Designing a minibinder against a Kingella ComF/GntX family protein

The target is a ComF/GntX family protein from Kingella.

Target sequence: MSPLPELLHRWKHLRQTAYHSVFTWLMQHNPPAWLPECDADCVLAMPISRQRRLLRGFNQCDELANWITQRYTIPVLPSKNVIRRHKVAQSTLNRAERQQNIQGIFLPTESVKNRKILIVDDICTTKSTISELASSLHQSGATAVYAWVVACN

Starting binder: MSETEKLLKEAEEAIEKIIDDPEDEEAIVKLYSALSKLPKEALENFAKAQVKEIFSIKGKSDEEKREIVANLMTVVRMIKEDRGEPIVIKLN

Modelled complex:
Amino acid sequence: MSPLPELLHRWKHLRQTAYHSVFTWLMQHNPPAWLPECDADCVLAMPISRQRRLLRGFNQCDELANWITQRYTIPVLPSKNVIRRHKVAQSTLNRAERQQNIQGIFLPTESVKNRKILIVDDICTTKSTISELASSLHQSGATAVYAWVVACN
Amino acid sequence: MSETEKLLKEAEEAIEKIIDDPEDEEAIVKLYSALSKLPKEALENFAKAQVKEIFSIKGKSDEEKREIVANLMTVVRMIKEDRGEPIVIKLN
């Protein structure tokens, strides 16, 4: 009666209205210890490839970046300002194409130059993707890069 | 076995069902019932350990893992709200 039906109704409501809000809830209550000393001037959601955006219709991390903007007054750098290439099997590439594929999967635009960038990502199963993004941002002229991953092993 | 150990086993069994069927309402109720009886530290340690286990599941996409974590952490949030506790769970 009161506990069980109300419990399921409450759970369904929280889940339906707030899939990504569980991650923003975690962010609110578990900020990185370095955040007060972070001097980032923009926040960048982990980019997804153009192909994946067309298949899915959205980047889930965009809402996490928007939450950071509202909470910490750090403006968003839209994730479209960093092109993420879709991974292509190397066995199908000629030697010139392999060289392009090896040069990294992230292609930042000029908008990252002289920026101090806070990357946000919801789930990280490896550090290599974040490291590749950070390296590409530095090579394109970013002066500082920080990463806030809500759930990381 | 202790009452805390029994509750943790019940919660683990409920999570296994939620991993298989994220819409299993009976499993959600059982998870809440077991976790709501845990003291604060045991609840938080369990949630942290389970999030790590979920991210280690092989054969599930990142999207599926996000859904399972959201289901678990929604239950944890509900319990902490019912207790009036601040929600401080360190995942790293």

Every structure here, and every verdict on whether binding rises, falls or holds, is computed rather than measured.

1. Problem: How do the binder substitutions Glu63→Asp and Met73→Ile look for binding? Solution: Unremarkable, with predicted binding about unchanged. Asp63 forms a salt bridge with target Arg56, and Ile73 lies against target Val22 and Trp25. The starting design has no reliable docking position for comparison, and it remains the running best.

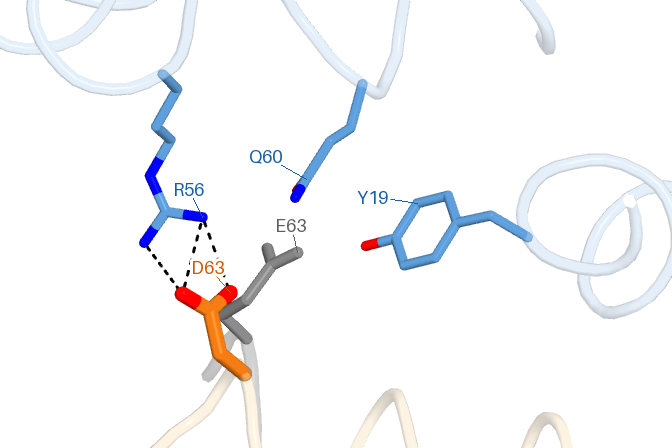
Glu63→Asp near target Tyr19, Arg56 and Gln60, with the old side chain gray, the new one orange and target residues blue. The close-ups each come from a single predicted structure, whose polar contacts are dashed; a bond that most other predictions lack is treated as absent in the text.

2. Problem: Would the candidate with Arg77→Ile and Met78→Asp bind more weakly than the running best, or more strongly? Solution: More weakly, the prediction says, so it is dropped. Neither design docks convincingly, leaving no contacts to explain these helix 4 substitutions.

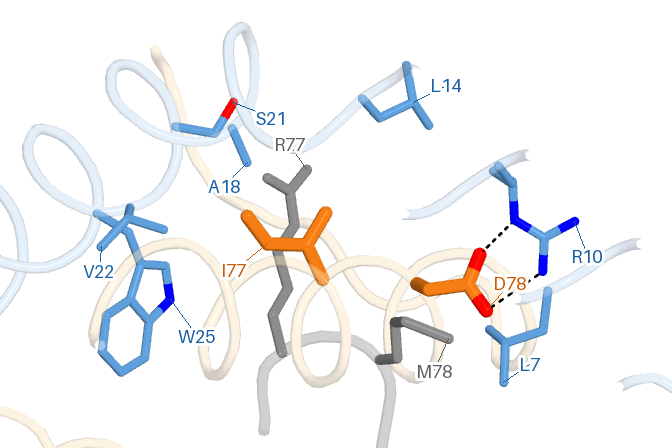
Arg77→Ile and Met78→Asp near target Leu7, Arg10, Leu14 and Trp25.

3. Problem: Should I prioritize Thr74→Ile with Ile87→Leu when choosing which binders to make? Solution: Yes; predicted binding rises, and this becomes the running best. The binder now docks in a defined position, with Ile74 on helix 4 against target Trp11, Leu14 and Arg15. Loop residue Leu87 meets target Trp25 through packing and a backbone hydrogen bond. Replacing polar threonine plausibly suits that largely oily patch, though neither substitution is tested alone.

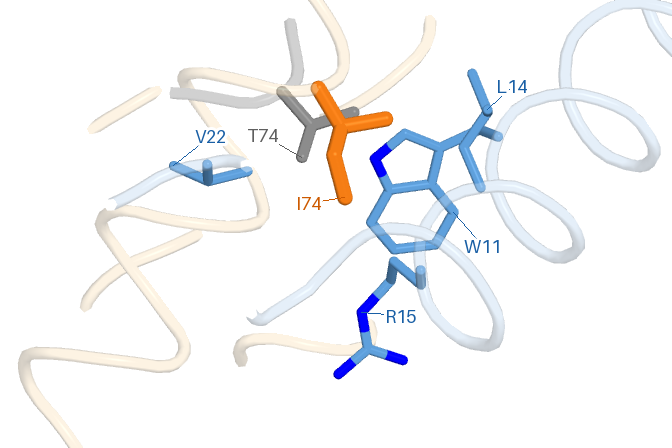
Thr74→Ile near target Trp11, Leu14, Arg15 and Val22.

4. Problem: How do Asn71→Asp and Leu87→Met look for binding? Solution: Neutral; predicted binding holds, and the running best stays. Asn71 hydrogen-bonds to target Trp11 and Arg15 and rests against both, whereas Asp71 offers a salt bridge to that arginine, perhaps an even trade. Met87 still covers target Trp25.

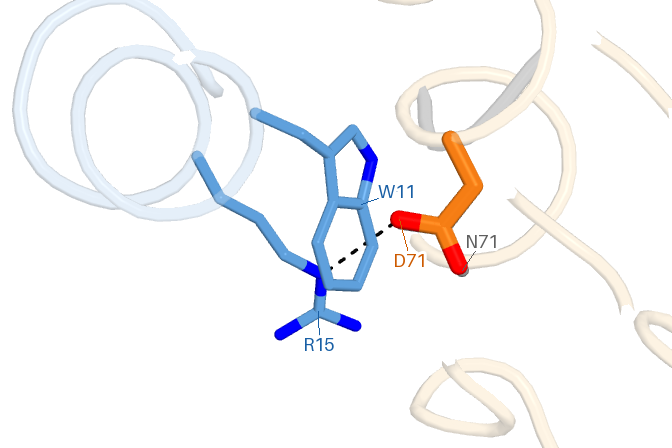
Asn71→Asp beside target Trp11 and Arg15.

5. Problem: Would Glu67→Ile with Glu81→Gln weaken binding or strengthen it? Solution: Probably neither; the prediction is roughly equal, and neither is kept. Helix 4 gives up salt bridges to target Arg15 and Arg10, but binder Glu23 picks up the former, which may partly compensate.

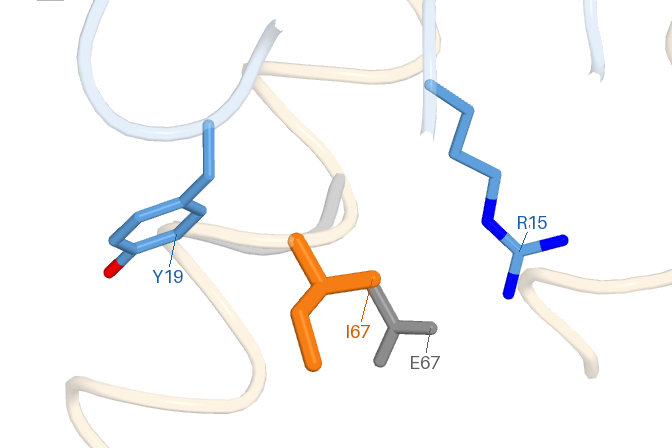
Glu67→Ile beside target Arg15 and Tyr19.

6. Problem: Should I prioritize Phe55→Leu with Val88→His? Solution: Yes; computed binding rises, and both carry forward. On helix 3, Phe55 touches target Phe23, Ile123 and Ala151; Leu55 leaves the first and adds target Cys152 and Asn153. Binder Ser56 gains a hydrogen bond to that asparagine, while position 88 stays against target His29. The smaller leucine may fit these target loops better.

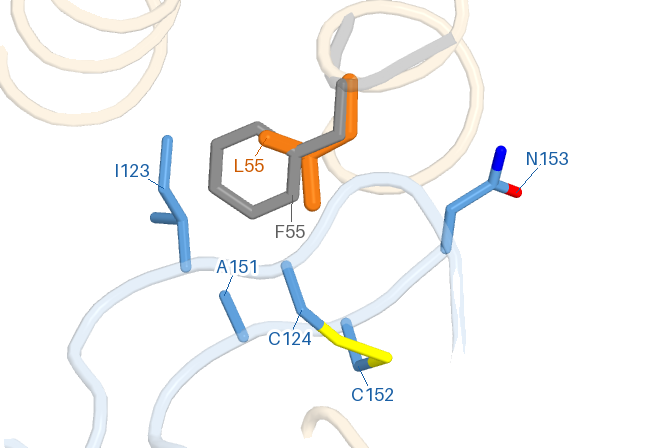
Phe55→Leu near target Ile123, Ala151, Cys152 and Asn153, with the old binder overlaid on the new pose.

7. Problem: How do Ile28→Met and Ala70→Met look for binding? Solution: Very promising: predicted binding improves greatly, giving a new running best. Ala70 only grazes the target, whereas Met70 reaches from helix 4 to target Ala18, Tyr19, Val22 and Phe23. On helix 2, Met28 keeps target Trp11 and adds Leu7 and Leu8. Long, flexible, nonpolar side chains probably fill space left empty before.

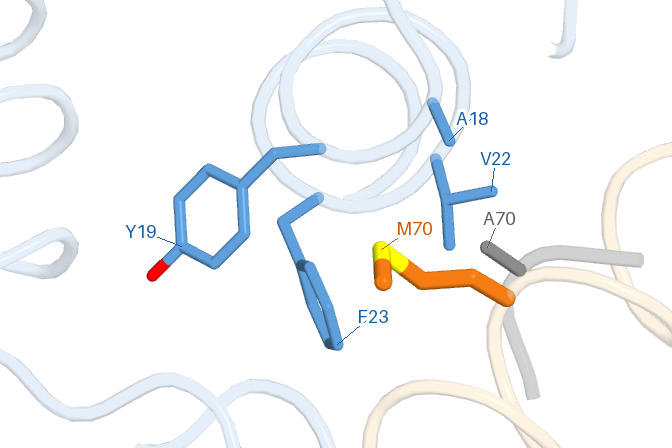
Ala70→Met among target Ala18, Tyr19, Val22 and Phe23.

8. Problem: Would the candidate with Leu55→Gln and Ile89→Gln bind more weakly or more strongly? Solution: Far more weakly, by prediction, so it is dropped. Of leucine's four partners, Gln55 retains only target Cys152. Gln89 loses the packing against target Trp25 and the backbone hydrogen bond to Asn30. Polar amides seem poor replacements for these hydrophobic side chains.

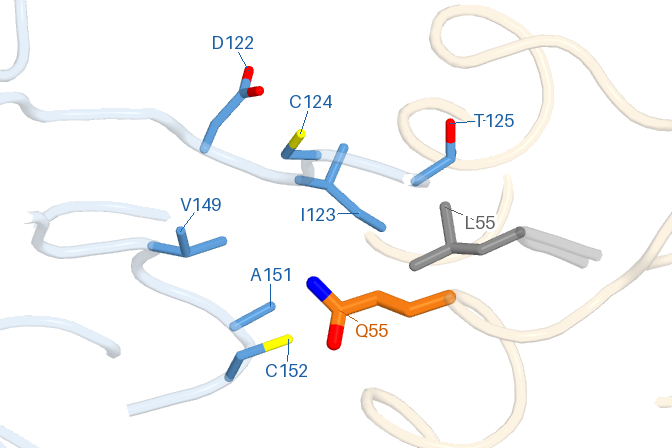
Leu55→Gln near target Ile123, Ala151 and Cys152.

9. Problem: Should I prioritize Leu55→Ile with Leu87→Gln? Solution: No, keep the running best; predicted binding falls sharply. Ile55 touches the same residues as leucine, but Gln87 lets go of target Trp25 and His29, and binder Ile74 loses some packing. This suggests that position 87 needs a hydrophobic side chain, although isoleucine's branching at 55 could also cost something.

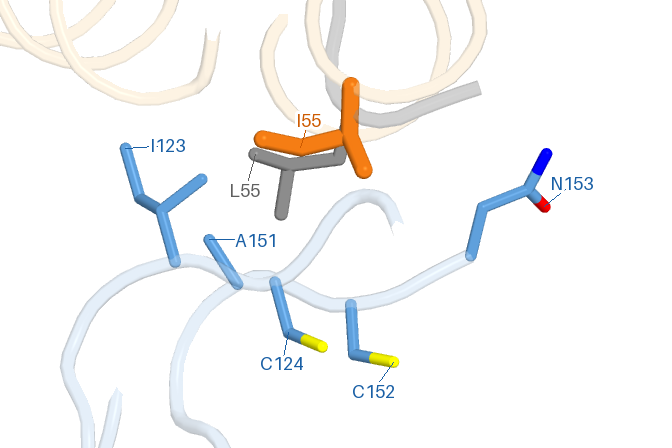
Leu55→Ile near target Ile123, Ala151 and Asn153, with the old binder overlaid on the new pose.

10. Problem: How do Met28→Ile and Leu87→Ile look for binding? Solution: Unremarkable, with modelled binding about level, so the running best stays. Ile87 preserves contact with target Trp25 and His29. Ile28 loses target Leu7 and Leu8, though binder Val29 takes up the latter. Since both reversions are tolerated together, Met70 and Ile74 probably mattered more than their partners in candidates 7 and 3.

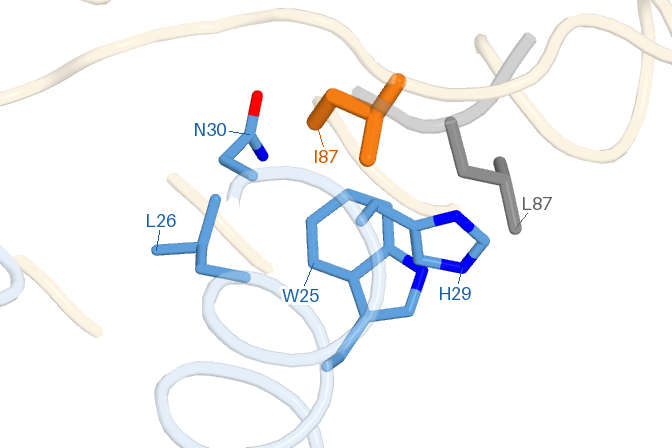
Leu87→Ile near target Trp25, Leu26, His29 and Asn30.

11. Problem: Would Leu55→Trp with Ile74→Leu make binding weaker or stronger? Solution: Much weaker, as computed, and neither is kept. Leu74 retains isoleucine's partners. Trp55 gains target Cys124 but loses Ile123 and Asn153, and hydrogen bonds from binder Ser56 and Asn92 disappear. The bulky ring may disturb the fit against the target's loops, though the effect of Leu74 cannot be separated out.

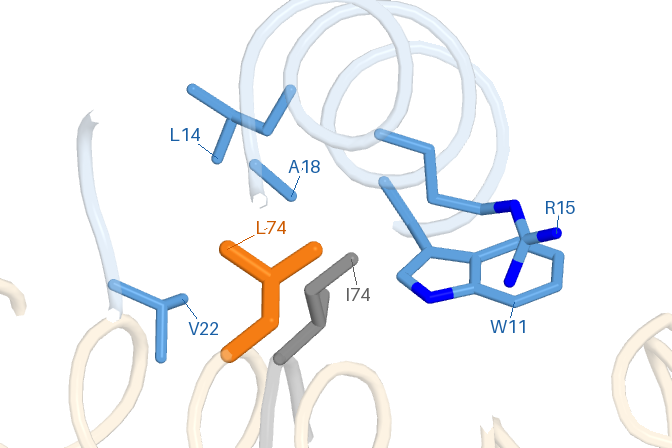
Ile74→Leu near target Leu14, Arg15, Ala18 and Val22.

12. Problem: Should I prioritize Glu23→Asp with Glu63→Lys? Solution: No particular reason; predicted binding is about unchanged, and the running best stands. Asp23 maintains the salt bridge to target Arg15. Lys63 replaces a bridge to target Arg56 with a nearby like charge. The contacts do not explain why this costs so little.

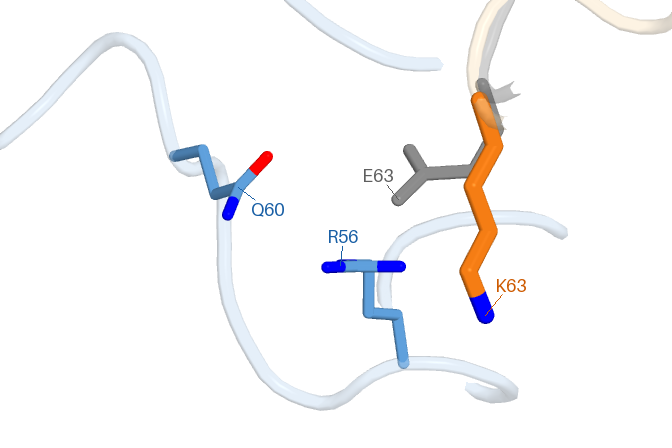
Glu63→Lys beside target Arg56 and Gln60.

13. Problem: How do Glu16→Asp, Glu25→Pro and Asn92→Ser look for binding? Solution: Promising: predicted binding improves, and all three join the running best. At the binder's tail, Ser92 keeps the hydrogen bond to the backbone of target Val149 and now nestles against Val149 and Ala151. Pro25 retains target Trp11 while giving up Leu8 and a salt bridge to Lys12. Position 16 makes no lasting contact. A closer-fitting tail or a stiffer start to helix 2 might account for the gain.

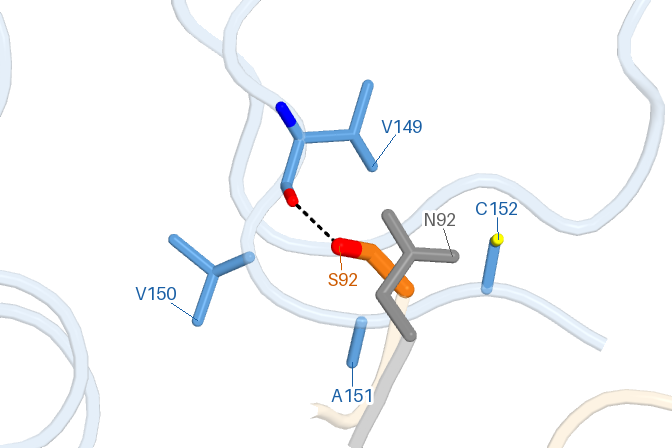
Asn92→Ser near target Val149, Val150, Ala151 and Cys152.

14. Problem: Would the candidate with Pro25→Asp, Glu63→Asp and Arg77→Asn bind more weakly or more strongly? Solution: Far more weakly, according to the prediction, so it is set aside. Arg77 lies along target Leu14 and Trp25 and hydrogen-bonds to the backbone of Ser21; asparagine appears too short to do the same. Asp25 trades target Trp11 for Leu8 and Lys12, while Asp63 keeps its bridge to target Arg52 but loses Arg56. Any of these could contribute.

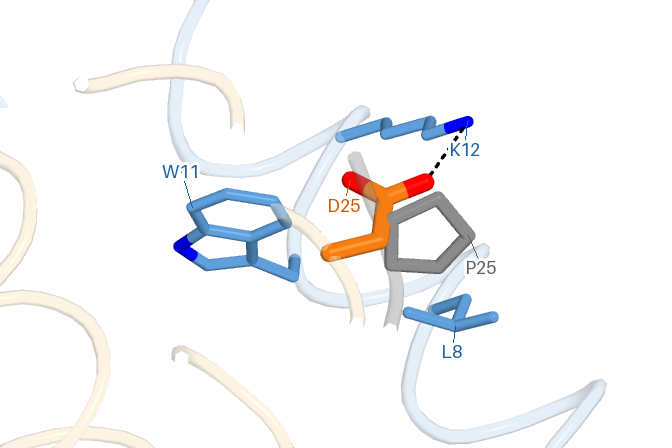
Pro25→Asp near target Leu8, Trp11 and Lys12.

15. Problem: Should I prioritize Pro22→Tyr, Lys52→Gln and Arg77→Asn together? Solution: No, discard them; predicted binding drops steeply. In the running best, Pro22 only brushes the target and Lys52 rests on target Asn153. This candidate has no dependable docking position, so its contacts cannot be read. Sharing Arg77→Asn with candidate 14 makes that substitution a suspect.

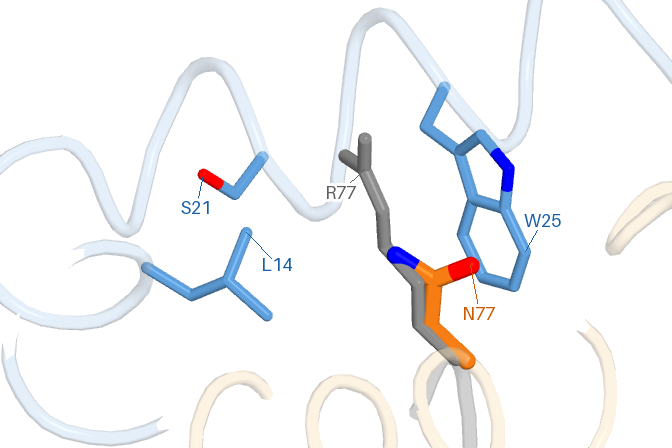
Arg77→Asn near target Leu14, Ser21 and Trp25, with the candidate overlaid on the earlier design's pose.

16. Problem: How do Arg66→Ala and Asp82→Glu look for binding? Solution: Very poor; computed binding deteriorates greatly, and neither is kept. Arg66 spans target Tyr19, Phe23 and Ile123 and forms a salt bridge with Asp122, whereas alanine reaches only Phe23. Binder Glu82 exchanges a bridge to target Arg10 for hydrogen bonds to Ser2. Losing two charge pairs and broad packing on helix 4 likely explains the fall.

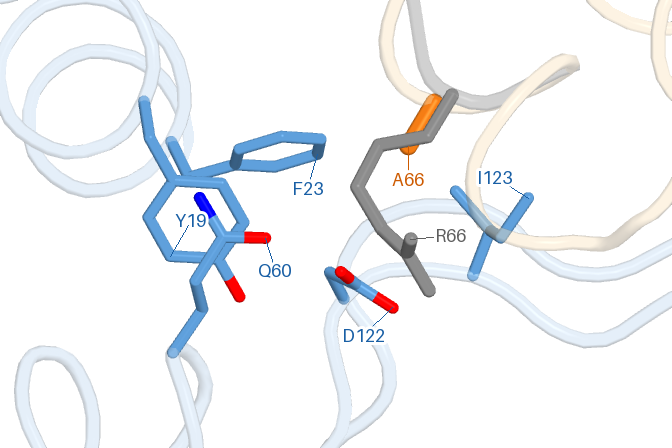
Arg66→Ala near target Tyr19, Phe23, Asp122 and Ile123.

17. Problem: Would Lys52→Ser, Leu87→Thr and Ser92→Trp make binding weaker or stronger? Solution: Much weaker, as modelled, so the running best stays. Ser52 loses target Asn153, and Thr87 loses target Trp25, Leu26 and His29. Trp92 leaves target Val149 and Ala151 for Gln28, His29 and Pro31. Threonine, like glutamine earlier, may be too polar for position 87, and tryptophan seems to redirect the tail.

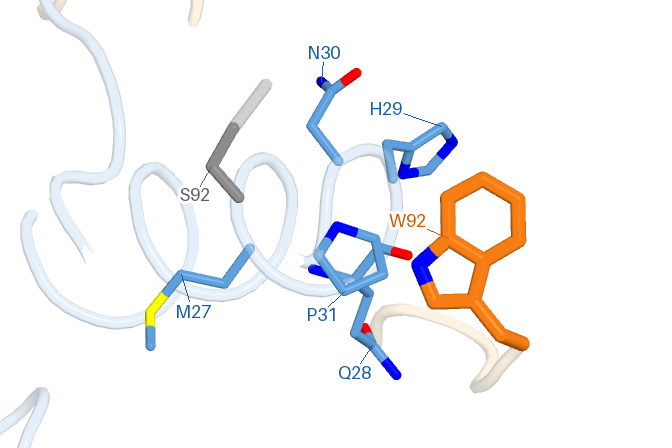
Ser92→Trp near target Gln28, His29 and Pro31, with the old binder overlaid on the new pose.

The best design overall is candidate 13, predicted to bind far better than the start, with a confidently modelled interface. It carries Glu16→Asp, Glu25→Pro, Ile28→Met, Phe55→Leu, Ala70→Met, Thr74→Ile, Ile87→Leu, Val88→His and Asn92→Ser.

Final binder: MSETEKLLKEAEEAIDKIIDDPEDPEAMVKLYSALSKLPKEALENFAKAQVKEILSIKGKSDEEKREIVMNLMIVVRMIKEDRGEPLHIKLS

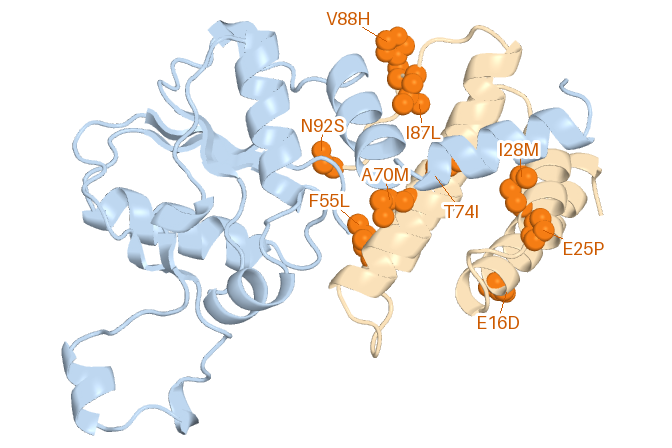
The final complex, with the target pale blue, the binder pale orange and side chains that differ from the start as orange spheres.

For this target, the predictions favor a hydrophobic face on binder helix 4, where Met70, Ile74 and Met78 cover the target's helical surface from Leu7 to Phe23. Charged residues flank that face: binder Arg66 pairs with target Asp122, and binder Asp82 with target Arg10. Binder Arg66 and Arg77 each supply both long-reaching packing and a polar contact. Elsewhere, the predictions favor leucine at 55 against target Ile123 and Ala151 through Asn153, a nonpolar leucine, isoleucine or methionine at 87 against target Trp25, and a small serine at 92 beside target Val149.

The predictions argue against shortening the binder's arginines at 66 and 77, placing polar residues at 55, 78, 87 or 89, and using tryptophan at 55 or 92, while charge at 63, 67 and 81 appears more negotiable. Because every candidate combines substitutions, each of these single-position preferences is an inference.